# Side-chain choices in a minibinder against ATP synthase subunit delta

The target was subunit delta of ATP synthase from Sphingomonadaceae. Its binding site was a largely helical surface, with a nonpolar centre bordered by charged and polar side chains.

Target sequence: MSESSGIRASLAGRYASALFGLAKDEKKVDTVAGDMESLGAAFVESADLRTLVDDPSIGRGDAARAVRAIADHSKFDRLTKNFLGVLAENGRLDQLEATLAAFAQLYADHKNVAHAKVTSARPLSDAQVATLKDKLSARAGRTVNLDTRVDPELLGGIKIQMGSELIDASVRTKLNSLAQAMKG

Starting sequence of the 67-residue minibinder: MKTVEELIKTIEILLKLAKTDADVLILLFFYSLAMALKDDGFDPKLFRKVRKAVKKVVKRFEKEMNN

Computed backbone of the complex, before any changes:
Amino acid sequence: MSESSGIRASLAGRYASALFGLAKDEKKVDTVAGDMESLGAAFVESADLRTLVDDPSIGRGDAARAVRAIADHSKFDRLTKNFLGVLAENGRLDQLEATLAAFAQLYADHKNVAHAKVTSARPLSDAQVATLKDKLSARAGRTVNLDTRVDPELLGGIKIQMGSELIDASVRTKLNSLAQAMKG
Amino acid sequence: MKTVEELIKTIEILLKLAKTDADVLILLFFYSLAMALKDDGFDPKLFRKVRKAVKKVVKRFEKEMNN
């Protein structure tokens, strides 16, 4: 099985993506990444840990207690702890090391995503948001996630903050000019 | 280490000596398995595997203490 096609379609890739998504929704990606990095370091240090974690002679209950002891002692985030419990209870600790690697890749990609704060006088339509995201991503050379907000006191126009770069269009005429320029 | 009780005692000592988070995690996993061998039924194959793993940690800690 190819490494690249296995990451997205693999069982470990799906586990990592699910955990990553939950962590993102709760704004705990850095915390969970730290927990996963700690566990990964243990796997690097001990070949015996890698072998024993999926040994068939370990009952699911015992496996779950073992990973819970690790998570409790290390004070892993609730999301990390619950995830490890699910793997253990479903007999899927054989996927743990691969899941750690997949999560690390997702985290690395996440850190390479630019974030843009977009303030507008009126709510942007879904189509406007999609167009703006595409244009900003092309400009930045990487995926840009938009955090949109409405500020009626802006009167008209749009304000975009991305890193140190600020685009501040003042009135509807400036907004139209900005929209035309951003199509290029 | 010929018994599960001796294995558990050894792991408890190693936990007191551990200096890295990785070693603590490794030892806690082995400790949980040793407790399972005591409480949930002795499995000779699992015992030998855990003992071997713990002996490697003992040897590594001894080398680190002698630096």

All structures and changes in binding described here were computed, and none was measured. In the starting complex, binder helix 2 lay across target residues including Leu49, Leu52, Ala66 and Ile70, while helix 3 met the target's Asp48 and Asp55. Each round compared a variant with the parent sequence, meaning the best design up to that point.

## Helix 2 and the adjoining face of helix 3

Round 1 introduced S32G in helix 2, where the binder's serine had rested against target Ala66. The predicted effect was a much tighter hold on the target, and the variant became the parent sequence. Gly32 only grazed target Arg65, Ala66 and Ala69, but binder Leu33 gained contacts with target Asp62 and Ala66, and some packing shifted elsewhere. Removing the side chain probably let the two helices settle together more comfortably.

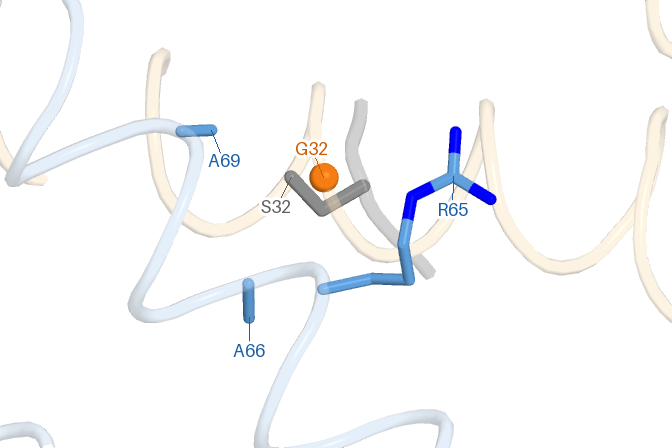
The S32G substitution, with the old side chain in gray, the new residue in orange, and target Arg65, Ala66 and Ala69 in blue. Here and below, any dashes link polar atoms that lie close in one sampled model; the discussion ignores those that don't recur across predictions.

Round 2 tested A22M+A53H. Binder Ala22, in helix 2, had touched target Ala41 and Ala42, and Ala53, in helix 3, had touched target Asp48. On this prediction, the pair would make binding far weaker. No reliable bound arrangement emerged. One or both larger side chains may have lacked room, but their effects could not be separated.

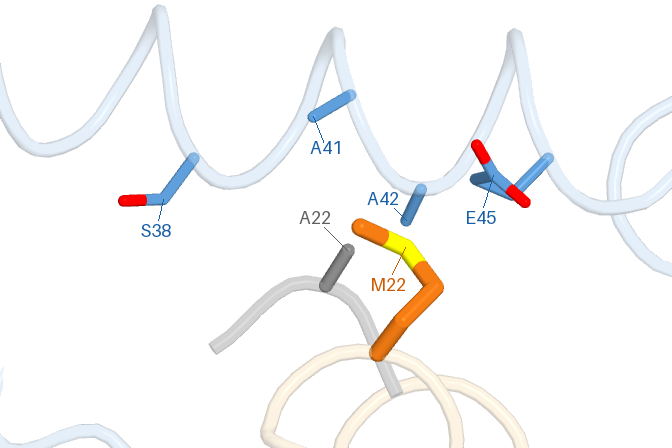
The A22M substitution beside target Ser38, Ala41, Ala42 and Glu45.

In round 3, L28F replaced a helix 2 leucine that lay against target Ile70 and His73. The variant was expected to bind less tightly than the parent sequence. Phenylalanine met the same residues, so the contacts alone did not explain the loss, although its rigid ring may have been too bulky for the space.

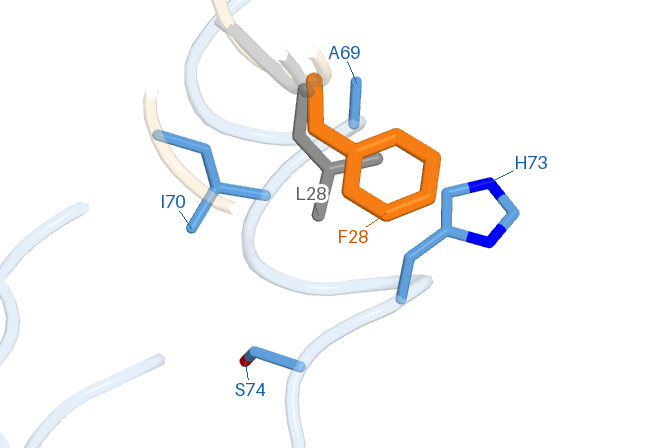
The L28F substitution with target Ala69, Ile70, His73 and Ser74.

Round 4 placed A36P late in helix 2, where alanine had contacted target Asp62 and Arg65. In the calculation, this substitution appeared to compromise binding. Pro36 only brushed Arg65, and binder Asp39 lost its salt bridge to that target residue. Proline lacks the amide hydrogen needed for helical hydrogen bonding, so local distortion may have outweighed the contacts gained elsewhere.

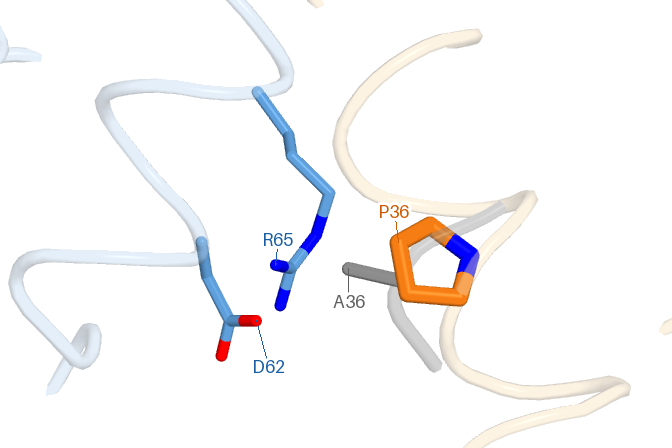
The A36P substitution near target Asp62 and Arg65.

Round 5 made A53G, removing the helix 3 methyl group that touched target Asp48. Put simply, the binder was predicted to stick about as well as before, and the parent sequence was retained. Gly53 had no persistent partner, while binder Leu25 and Ile26 picked up contacts with target Leu49 and other helix 2 contacts lapsed. The methyl group seemed to contribute little.

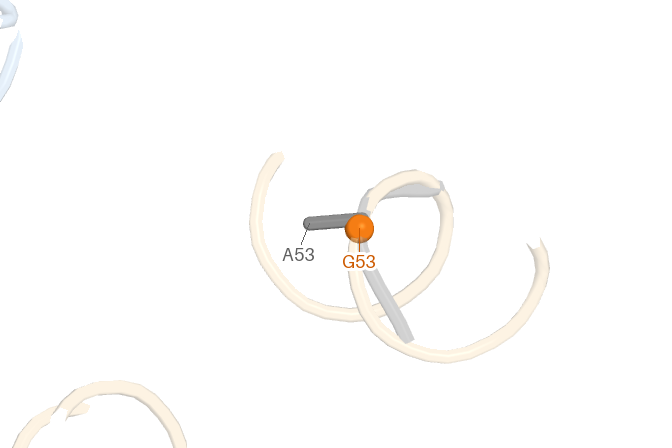
The A53G substitution, with the old binder superimposed on the new pose and no target residue near enough to be drawn.

## The face of helix 2 opposite target Asp62 to His73

The substitution in round 6 was A36R, at the binder alanine that contacted target Asp62 and Arg65. Its computed effect was a looser hold. Arg36 formed a salt bridge with target Asp62 but no longer touched target Arg65, whose positive charge may have repelled it. Taken with the proline result, this suggested that a small, helix-favoring residue suited the position.

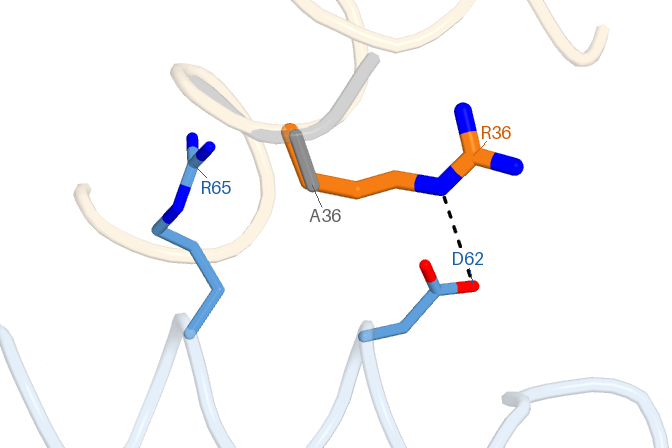
The A36R substitution near target Asp62 and Arg65.

Round 7 tested L28S, at the binder leucine lying against target Ile70 and His73. On this prediction, the substitution would make binding far stronger, and it joined S32G in the parent sequence. Ser28 kept those contacts, added target Ala69 and formed a hydrogen bond to His73. Binder Val24 also reached that histidine, and binder Phe29 met target Leu52. Since phenylalanine had fared worse here, relief of crowding was a likely cause, perhaps helped by the hydrogen bond.

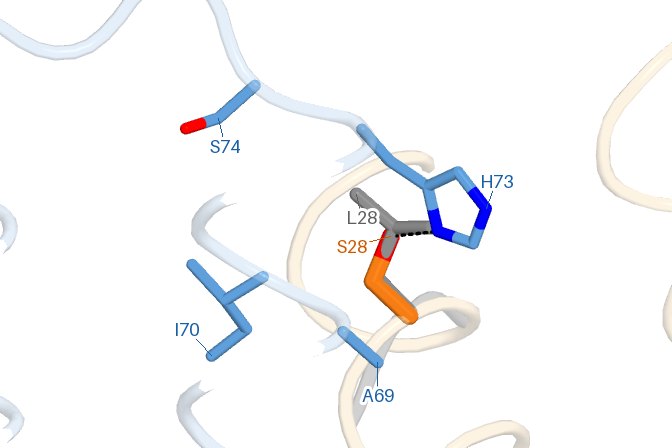
The L28S substitution with target Ala69, Ile70, His73 and Ser74.

## The nonpolar centre

In round 8, F30R replaced a helix 2 ring that covered target Asp48, Leu49 and Leu52. The variant was expected to bind much less tightly than the parent sequence. It could not be placed on the target with confidence. Although arginine might in principle pair with the aspartate, it was probably a poor replacement for a nonpolar ring over the leucines.

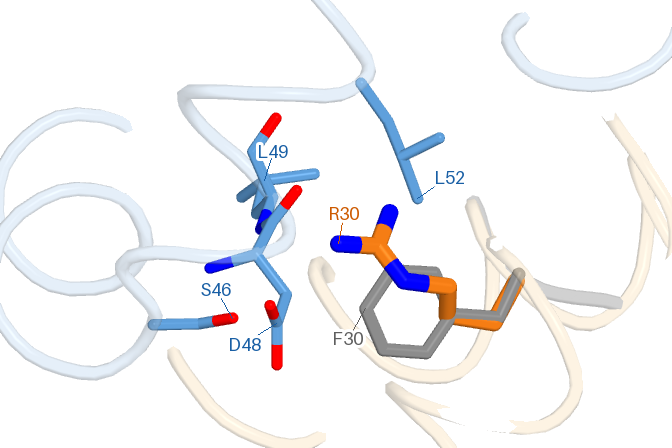
The F30R variant overlaid on the earlier design's pose, with target Ser46, Asp48, Leu49 and Leu52.

Round 9 introduced L25K early in helix 2, where leucine had contacted target Ser38, Leu39, Ala42 and Phe76. As modelled, the substitution appeared to impair binding. Lys25 kept those partners, reached target Ile70 and hydrogen-bonded to target Ser74, while binder Ala22 and Ile26 lost contact with target Ala41 and Ala42, respectively. The cost of partly burying a charge among nonpolar groups may have exceeded the value of the new contacts.

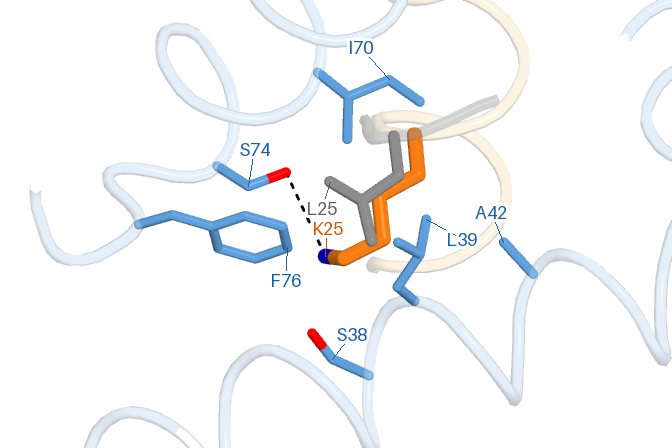
The L25K substitution among target Ser38, Leu39, Ala42, Ile70, Ser74 and Phe76.

Round 10 made F29M in the middle of helix 2. The binder's phenylalanine had nestled among target Leu49, Leu52, Val53, Ala66, Ile70 and Leu93. In plain terms, the variant was predicted to stick far less tightly. Met29 retained only Leu49 and Ala66 from that group, and binder Leu46 lost contact with target Ile58. A slender, flexible side chain apparently could not fill the space of an aromatic ring, despite also being hydrophobic.

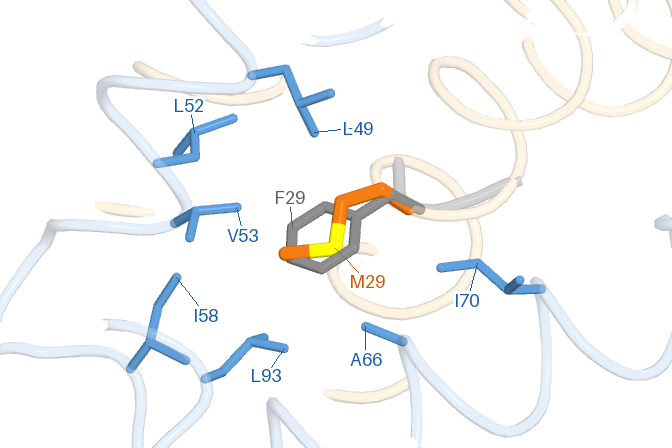
The F29M substitution among target Leu49, Leu52, Val53, Ile58, Ala66, Ile70 and Leu93.

Round 11 combined F29M+A36E, replacing the same ring and the binder alanine beside target Asp62 and Arg65. The predicted effect was a much looser hold, with no dependable model of the complex. Glutamate may have been repelled by target Asp62, but F29M alone had already caused a large predicted loss, so the contribution of A36E remained unknown.

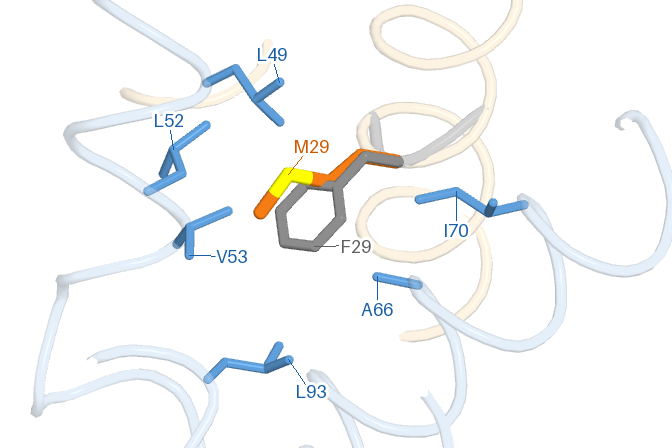
The F29M substitution, with the variant overlaid on the earlier design's pose, among target Leu49, Leu52, Val53, Ala66, Ile70 and Leu93.

In round 12, G32D replaced the binder glycine that lightly touched target Arg65, Ala66 and Ala69. On this prediction, binding would be far weaker. The bound position was too uncertain to assign contacts. Given that even serine had done much worse than glycine, aspartate probably had too little room, and burying its charge could have added a further cost.

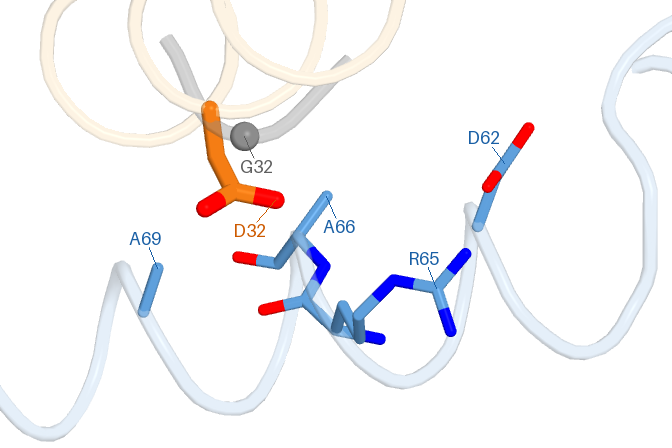
The G32D substitution with target Asp62, Arg65, Ala66 and Ala69.

## The centre and its borders

Round 13 tested F29Y+K56R. Binder Phe29 had occupied the nonpolar centre, and Lys56, in helix 3, had formed a salt bridge with target Asp48. The variant was expected to bind about as well as the parent sequence and was not carried forward. Tyr29 touched the same target residues as phenylalanine, and Arg56 kept the salt bridge. Both substitutions seemed to preserve the relevant chemistry, although neither was tested alone.

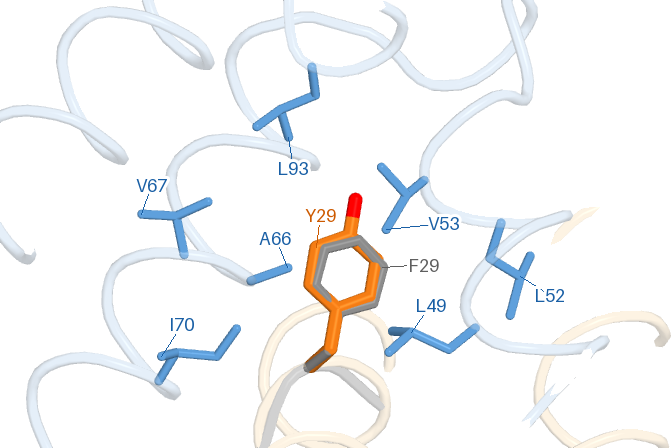
The F29Y substitution among target Leu49, Leu52, Val53, Ala66, Val67, Ile70 and Leu93.

Round 14 introduced A22I+A53Y. Binder Ala22 had lain against target Ala41 and Ala42, and binder Ala53 against target Asp48. In the calculation, the pair appeared to compromise binding severely. Ile22 contacted target Ala42 and Glu45, and Tyr53 contacted target Asp48 and Leu52, but binder Phe30 lost its contacts with target Asp48 and Leu49. As in round 2, added bulk may have disturbed the fit, though neither position could be singled out.

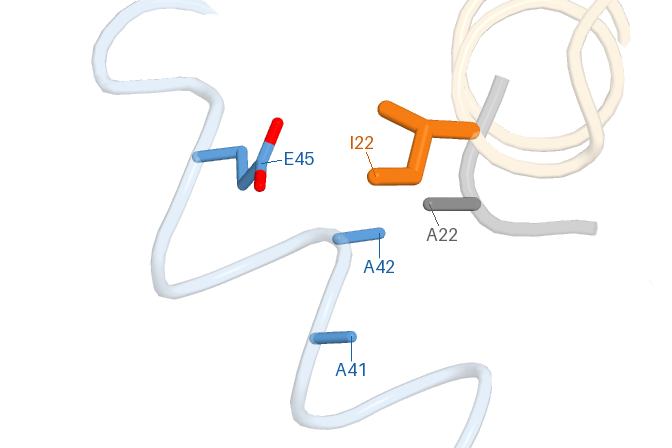
The A22I substitution beside target Ala41, Ala42 and Glu45.

Round 15 combined L25V+S28G in helix 2. Binder Leu25 had touched target Ser38, Leu39, Ala42 and Phe76, while binder Ser28 had touched target Ala69 and Ile70 and hydrogen-bonded to His73. Put simply, the pair was predicted to make the binder stick more tightly, and both substitutions were kept. Val25 exchanged target Phe76 for Ile70, and Gly28 just skimmed target Ala66, Ala69, Ile70 and His73. Among other shifts, binder Phe29 traded target Leu93 for Val67. The smaller residues may have let the helix seat more closely, though neither could be credited alone. The hydrogen bond was evidently dispensable in this combination.

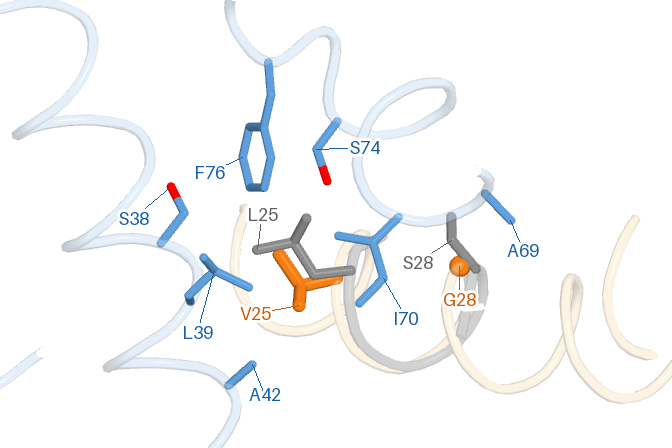
The L25V+S28G substitutions with target Ser38, Leu39, Ala42, Ala69, Ile70, Ser74 and Phe76.

## The whole interface

The best design overall came from round 15 and differed from the start by L25V+L28G+S32G. It was predicted to bind far more tightly than the starting design, and its interface was modelled with confidence.

Final sequence: MKTVEELIKTIEILLKLAKTDADVVILGFFYGLAMALKDDGFDPKLFRKVRKAVKKVVKRFEKEMNN

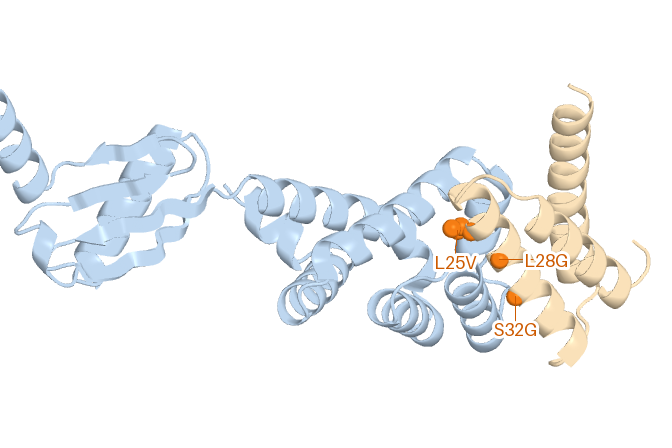
The final complex, with the target in pale blue, the binder in pale orange, and the side chains that differ from the start as orange spheres.

For this target, the predictions favored a helix bearing aromatic anchors beside very small residues. Binder position 29 called for a ring in the nonpolar centre, either phenylalanine or, as tolerated alongside K56R, tyrosine. Binder Phe30 covered target Leu49 and Leu52. Facing the target helix that carried Ala66 and Ala69, the favored binder residues were glycine at 32, glycine or serine at 28, and alanine at 36. Position 25 suited an aliphatic side chain, with valine doing well in combination with Gly28.

Around the rim, the final model paired binder Asp39 and Asp40 with target Arg65, and binder Lys49, Lys56 and Arg60 with target Asp55, Asp48 and Glu45, respectively, although these salt bridges were not tested individually. The predictions disfavored methionine at binder position 29, bulk at 28, joint enlargement of 22 and 53, proline at 36, and the charged residues tried at 25, 30, 32 and 36. Overall, they favored a close fit of shape over an added polar contact.